The starting design is a 71-residue minibinder against the DUF4265 domain-containing protein of Acinetobacter bereziniae. All structures and binding outcomes here are computed, and none is measured.

Starting design: MTEEELLEMLTKAIAIAFSMEGDEQKFRFSFYGKTYFAHVVLEGDKLHVRVYDENGKEVLDEYVDASLFNN

Target: MEKGVERIIIPYYNVENILSKEIVFGKKINDNKYAIENIPLYVDNLALGDVLLVERLDDGKLYFEDLIEKSENSTVRIIFFKYDEVFVQKILKEIEGFGVSWVGFEGGSYFSMNIKKELNYKPIRDFLATYSSIVDYEESCLSDKHRNDLLLI

Structure prediction before any mutation:
């Protein structure tokens, strides 16, 4: 398999309802199909490993057209209401303990998490809910598999 | 870490940096259940990639040709 990794531009409306763009890194499957290689930071309804239909425009850049295959990984974003480096790192370490991958700007209070489809989401969500007074979370892309995890008690 | 794991870490740090706009990026990320801090700077046609563990120990300090990755 030839390695073809490119930036993909994904237009989206931000929290202020202004058209913005996010750049994700995609691994080429063919000229029109790329799999997401990084944890999306801002766009909704996409996760690491999702296969995107893309179009190369006249500027030579790849643009998102549609989601054509779900990876069944999930994207969950968290924000700490009050930044405390020691506490932030403590919570992130607990999250790592579930096998969750995450990324965030250094010194920032906002993190994007990838939850692989093989992980049980229920204990992860319970953990986040335990800290709901100081950490907010958003299930920006919750796979059907992880939705089902929440239904099994 | 093995050479394969270090190459994987380098690749992931570059991918994260390329998803962000700007010539200089500072971020933290998880890798195999541990916390790392990255500082990636575009210096001419090279990316200078530095990664530190949670104790501040340097794990990677590499220059990578930026032309190896599409615009």
């Amino acid at each position: 398999m030839e390695k073809g990794v490119e930036r993909i531009i994904i237009p989206y409306y931000n929290v202020e309802n202004i058209l913005s763009k996010e750049i994700v890194f995609g691994k080429k499957i063919n000229d029109n199909k790329y799999a997401i290689e990084n944890i999306p930071l801002y766009v909704d309804n996409l996760a690491l490993g999702d296969v995107l239909l893309v179009e190369r425009l006249d500027d030579g850049k790849l643009y998102f057209e549609d989601l054509i295959e779900k990876s069944e990984n999930s994207t969950v974003r968290i924000i700490f209401f009050k930044y405390d480096e020691v506490f932030v790192q403590k919570i992130l370490k607990e999250i790592e303990g579930f096998g969750v991958s995450w990324v965030g700007f250094e010194g920032g209070s906002y993190f994007s998490m990838n939850i692989k489809k093989e992980l049980n989401y229920k204990p992860i969500r319970d953990f986040l809910a335990t800290y709901s007074s100081i950490v907010d979370y958003e299930e920006s892309c919750l796979s059907d598999k992880h939705r089902n995890d929440l239904l099994l008690i | 870490m093995t050479e394969e794991e270090l190459l994987e870490m380098l690749t992931k740090a570059i991918a994260i940096a390329f998803s962000m706009e700007g010539d200089e990026q500072k971020f933290r990320f998880s890798f195999y259940g541990k916390t790392y801090f990255a500082h990636v700077v575009l210096e001419g046609d090279k990316l200078h990639v530095r990664v530190y563990d949670e104790n501040g120990k340097e794990v990677l300090d590499e220059y990578v040709d930026a032309s190896l990755f599409n615009n």

The binder's first strand pairs with a target strand, with backbone hydrogen bonds from K26, R28 and S30 to target E106, G104 and W102, respectively. Binder R28 also forms a salt bridge with target E85. The binder's first helix rests A15 and F18 against target F25, and I16 against target V103. This is the first working design.

## Mutant 1

Would you expect K26Y, S30D and G33K to loosen the binder's hold?

Yes, the predicted hold loosens greatly, and the replacements are dropped. Binder K26 and S30 normally pair with the target strand, but the mutant has no reliable placement. An aspartate at 30 might be repelled by target E96, though no replacement is tested alone.

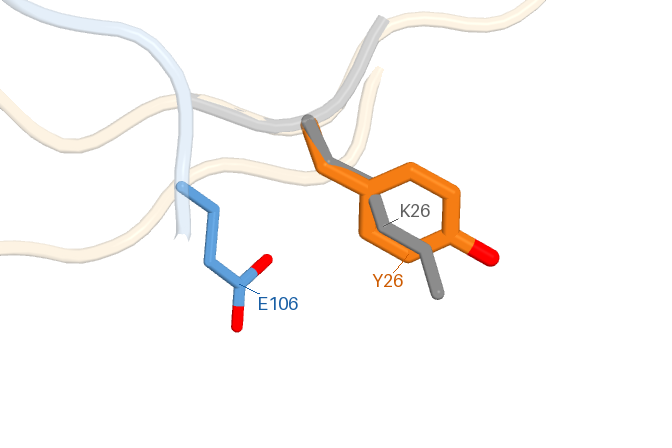
K26Y near target E106, with the mutant laid onto the earlier pose, the old side chain gray, the new one orange and the target blue. Throughout, dashed lines are the polar contacts of just the one model drawn; a bond that most other predictions lack is treated as absent in the text.

## Mutant 2

Does the S19G, S30G, N70G mutant outperform the working design at binding?

No, it is predicted to underperform and is set aside. Binder G30 keeps the backbone pairing with target W102 but loses serine's packing against W102 and E96. Binder G70 gives up a hydrogen bond to target E6, while position 19 remains marginal. Lost side chains and a floppier backbone could both contribute.

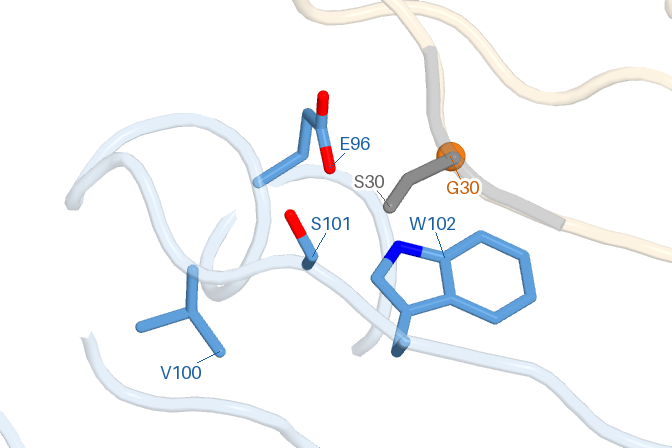
S30G beside target E96, V100, S101 and W102.

## Mutant 3

Is binding preserved, improved or reduced following Q25E, K26Y and R28Y?

Sharply reduced in the prediction, so the working design stands. No dependable bound arrangement emerges. Binder R28 had hydrogen-bonded to target Y83 and Q89 and paired with E85. Tyrosine cannot supply that positive charge, a plausible cost, though the other replacements may share the blame.

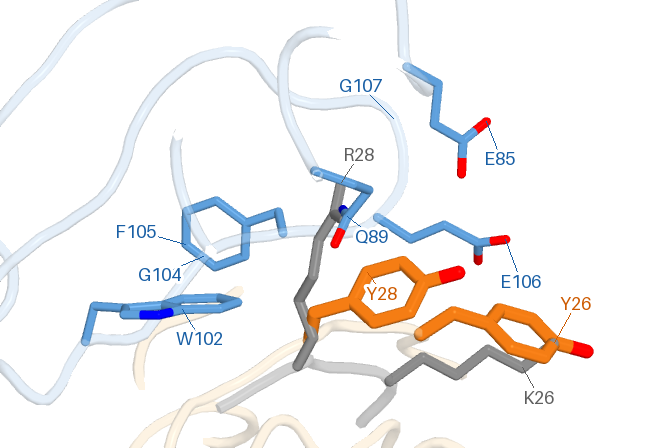
R28Y and K26Y near target E85, Q89, W102 and E106.

## Mutant 4

Would you expect S19A, F37H and F69L to loosen the hold?

No, they tighten the modelled hold, and all three enter the working design. Binder H37 keeps phenylalanine's contact with target E106 and adds a hydrogen bond, as suits a polar ring beside a carboxylate. Binder residue 69 moves from target F25 to M1. A19 only grazes the target, but alanine may steady the helix. The credit cannot be divided.

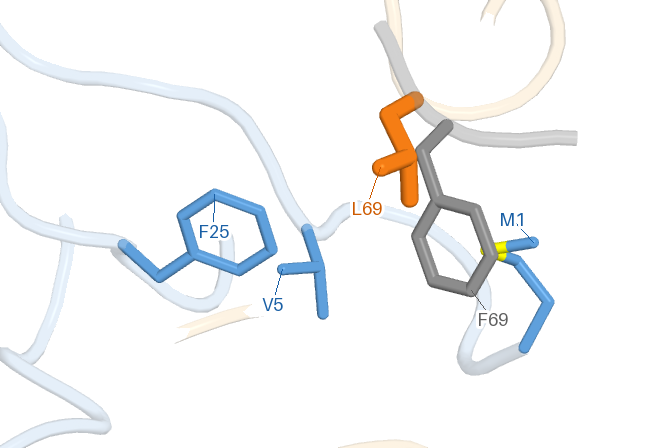
F69L with target M1, V5 and F25.

## Mutant 5

Does A15F outperform the working design?

Yes, it is predicted to bind better and is carried forward. Binder A15 touches target F25, whereas the larger ring reaches V5 as well, probably burying more nonpolar surface. Elsewhere, binder R28 regains contact with target L92, and the backbone of binder L69 hydrogen-bonds to target R7.

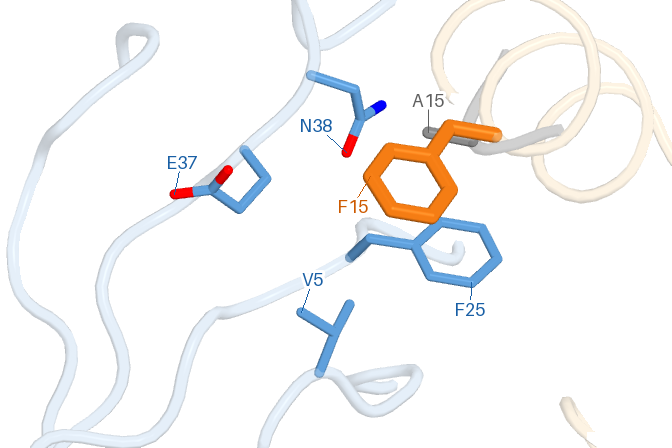
A15F among target V5, F25, E37 and N38.

## Mutant 6

Is binding preserved, improved or reduced following F15A, I16L and Y32R?

Improved, as computed, and this becomes the working design. The restored A15 meets target F25 and N38, binder L16 touches target V103 as isoleucine did, and position 32 has no lasting contact before or after. Earlier in the helix, binder L7 and T11 now meet target M1, and binder E8 meets target E2. These gains may outweigh losses such as binder M20's contact with target F105. They do not show that alanine itself beats phenylalanine at 15.

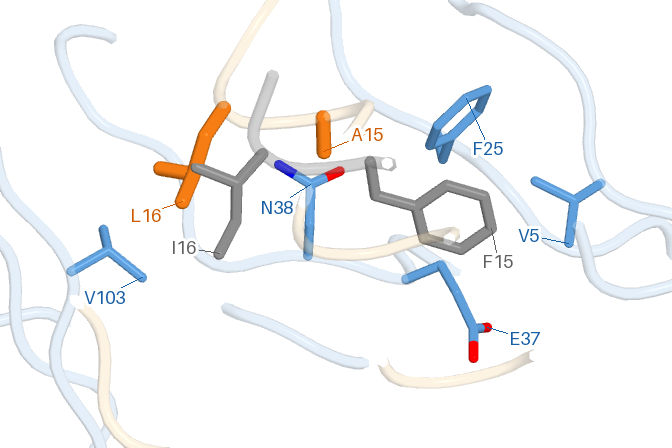
F15A and I16L with target V5, F25, N38 and V103.

## Mutant 7

Would you expect E8N to loosen the hold?

Yes, the predicted hold is far looser, so E8 stays. Removing a negative charge beside target E2 might seem helpful, but asparagine makes no stable contact, and binder L7 and T11 lose target M1. The glutamate's packing may help seat this end of the helix despite the like charges.

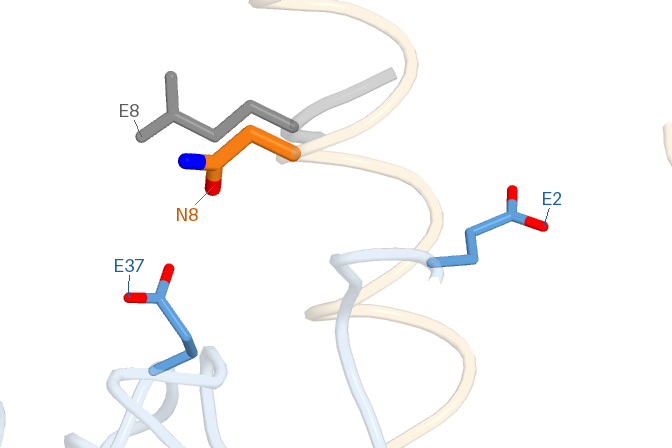
E8N near target E2 and E37.

## Mutant 8

Does the E8R, Q25M, R28H mutant outperform the working design?

No, its computed binding falls far short, and it is discarded. Binder R8 fails to engage target E2 despite its opposite charge, while binder M25 keeps the contact with target F105. Binder H28 retains backbone pairing but loses arginine's salt bridges to target E85 and E106 and its hydrogen bond to Y83. Histidine is probably too short and too weakly charged, though the loss at position 8 may matter as much.

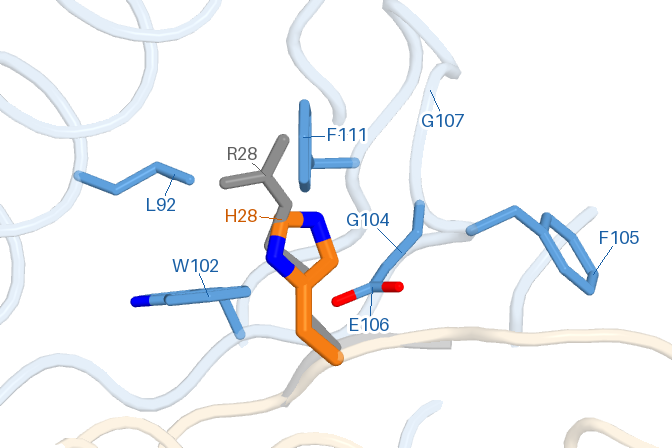
R28H among target L92, W102, G104, E106 and F111.

## Mutant 9

Is binding preserved, improved or reduced following F27I, E54V and L68S?

Greatly reduced in the model, so none is kept. Binder I27 still touches target F105, and binder S68 still bonds to target R7. Valine at 54 cannot make the salt bridge to target K93, and the binder's helix loses contacts with target M1 and E2. Either loss could contribute.

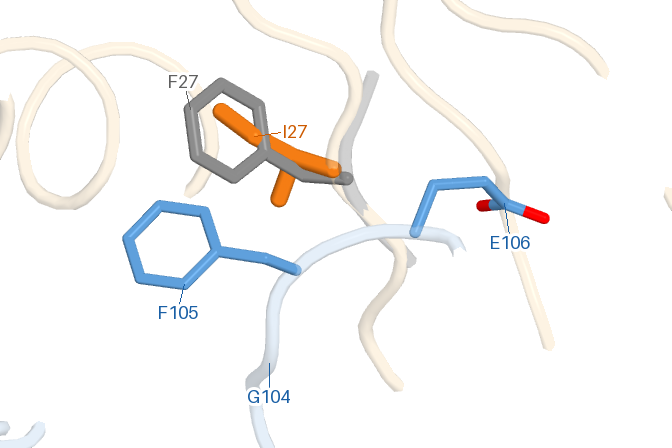
F27I beside target G104, F105 and E106.

## Mutant 10

Would you expect I14Y to loosen the hold?

Yes, it is predicted to loosen greatly, and I14 remains. Both side chains lie against target M1 and F25. Some packing is gained elsewhere, but hydrogen bonds from binder K12 to target E37 and binder L68 to target R7 disappear. The bulkier ring may disturb its neighbours, though the contacts do not clearly explain so large a drop.

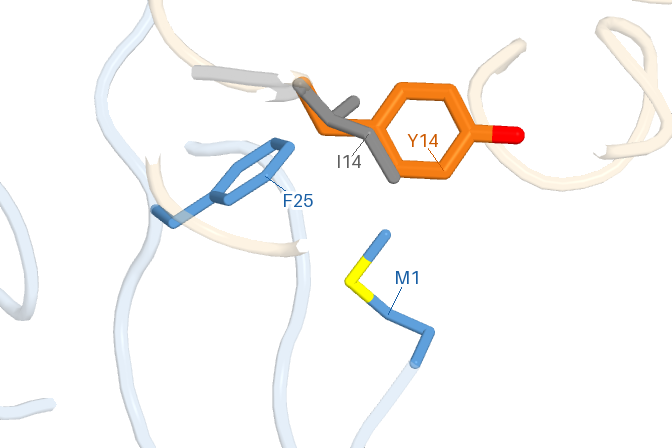
I14Y against target M1 and F25.

## Mutant 11

Does the A15V, R28F, S30T mutant outperform the working design?

No, it is predicted to bind far worse and is dropped. It cannot be placed on the target with confidence, so its contacts are unknown. Phenylalanine lacks the charge that binder R28 offers target E85 and E106, which fits the earlier replacements there. The branched side chains at 15 and 30 might also crowd the interface.

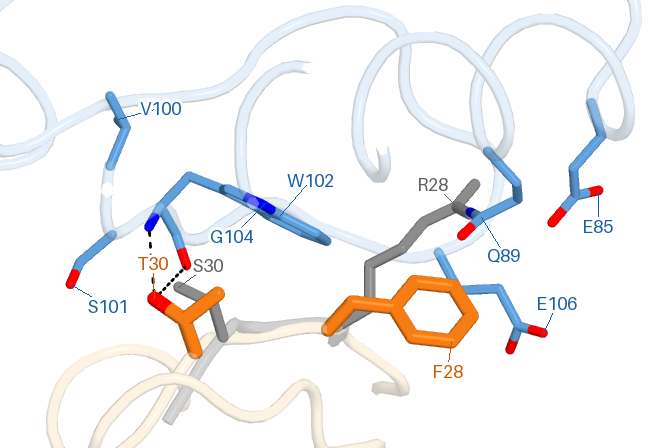
R28F and S30T near target E85, Q89, W102 and E106.

## Mutant 12

Is binding preserved, improved or reduced following F29W, S30V and T35W?

Predicted binding is severely reduced, leaving the working design unchanged. Binder F29 normally rests on target V103, while the small, polar S30 and T35 hydrogen-bond to target W102 and E96, respectively. The mutant finds no convincing fit, perhaps because it adds bulk and removes both hydroxyls where the chains lie close.

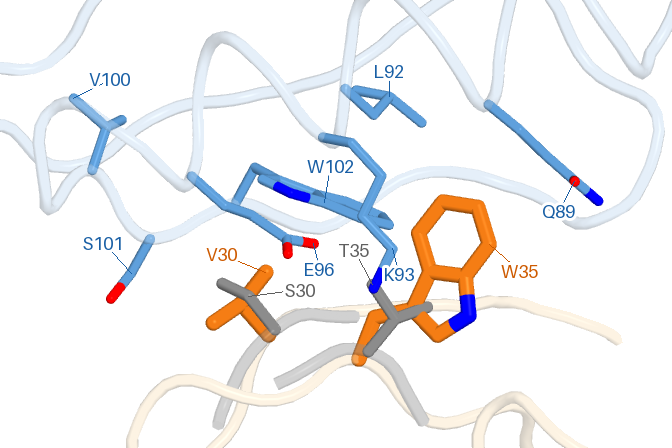
S30V and T35W near target K93, E96, S101 and W102.

## Mutant 13

Would you expect Q25F to loosen the hold?

Yes, the computed hold is much weaker, so Q25 stays. The glutamine lies against target F105, whereas the new ring only brushes it. Binder L16 and M20 pick up that contact, but the helix loses its links to target E2 and E37. An aromatic neighbour evidently does not guarantee useful stacking.

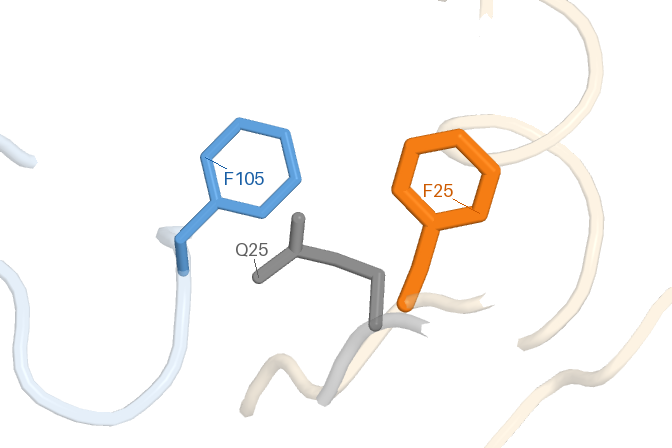
Q25F beside target F105.

## Mutant 14

Does the F18M, A19P, N70D mutant outperform the working design?

No, it underperforms by a wide predicted margin and is not retained. Binder M18 keeps target I23, V24 and F25 but loses R7, while binder D70 preserves its backbone bond to that arginine. Proline at 19 lacks an amide hydrogen and may distort the helix, which would fit the lost links to target E2 and E37.

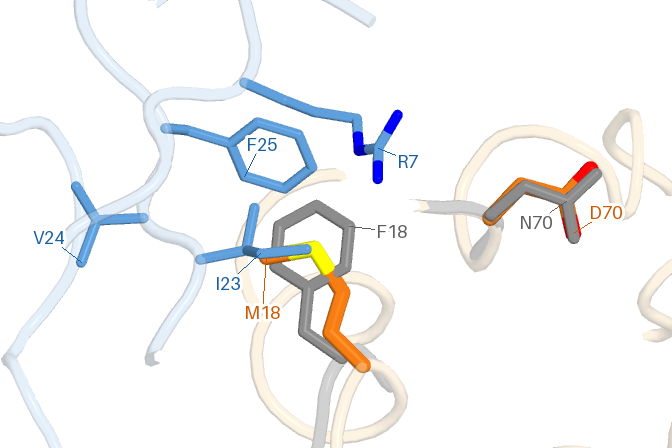
F18M and N70D with target R7, I23, V24 and F25.

## Mutant 15

Is binding preserved, improved or reduced following T11V, F18I and E54A?

Strongly reduced in the prediction, and the working design is kept. The binder shifts on the target. Its V11 loses threonine's hydrogen bond to the target E2 backbone and its packing with M1 and F25. Binder I18 no longer reaches target I23 or V24, and binder A54 cannot pair with target K93. The separate costs are unknown.

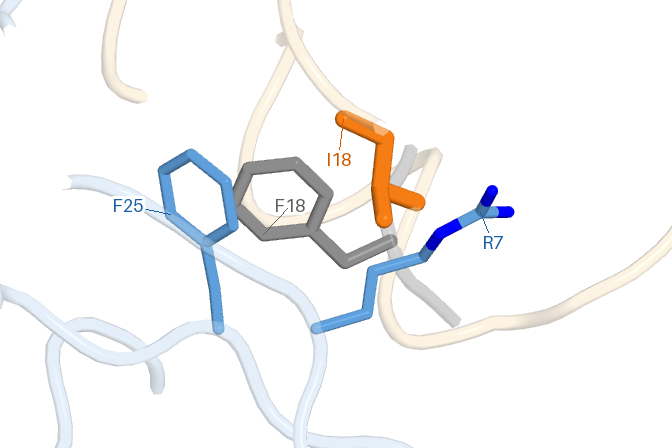
F18I near target R7 and F25, with the old binder laid onto the new pose.

## Mutant 16

Would you expect F29D to loosen the hold?

Yes, the modelled hold loosens greatly, so F29 stays. Aspartate still touches target V103, but placing a charge against a nonpolar side chain probably carries a desolvation cost. The binder's helix also loses contacts with target M1 and E2, suggesting that the ring helps support the wider interface.

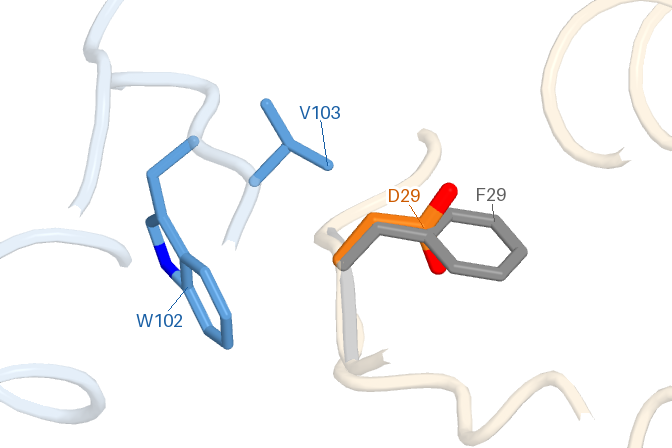
F29D beside target W102 and V103.

## What the target wants

The best design is mutant 6, which carries I16L, S19A, Y32R, F37H and F69L and is predicted to bind far better than the start.

Final design: MTEEELLEMLTKAIALAFAMEGDEQKFRFSFRGKTYHAHVVLEGDKLHVRVYDENGKEVLDEYVDASLLNN

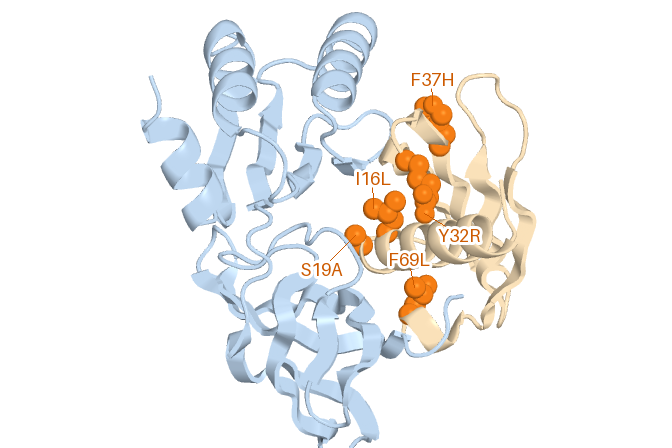
The final complex, with the target pale blue, the binder pale orange and side chains that differ from the start as orange spheres.

The predictions favor a binder strand paired with target W102 to E106. On the binder, that means arginine at 28 to reach target E85 and E106, phenylalanine at 29 against target V103, and glutamine at 25. Small hydroxyl side chains at 30 and 35, histidine at 37 and glutamate at 54 supply the surrounding polar contacts, although these and R28 are tested only in combinations.

They also favor a helix seated against target M1, E2 and F25 through binder E8, T11, I14 and F18, with room for alanine or phenylalanine at 15. The clearest things to avoid in the binder are asparagine at 8, tyrosine at 14, phenylalanine at 25 and a negative charge at 29. More tentatively, the predictions disfavor losing R28, adding bulk at 30 and 35, and putting glycine or proline into the helix.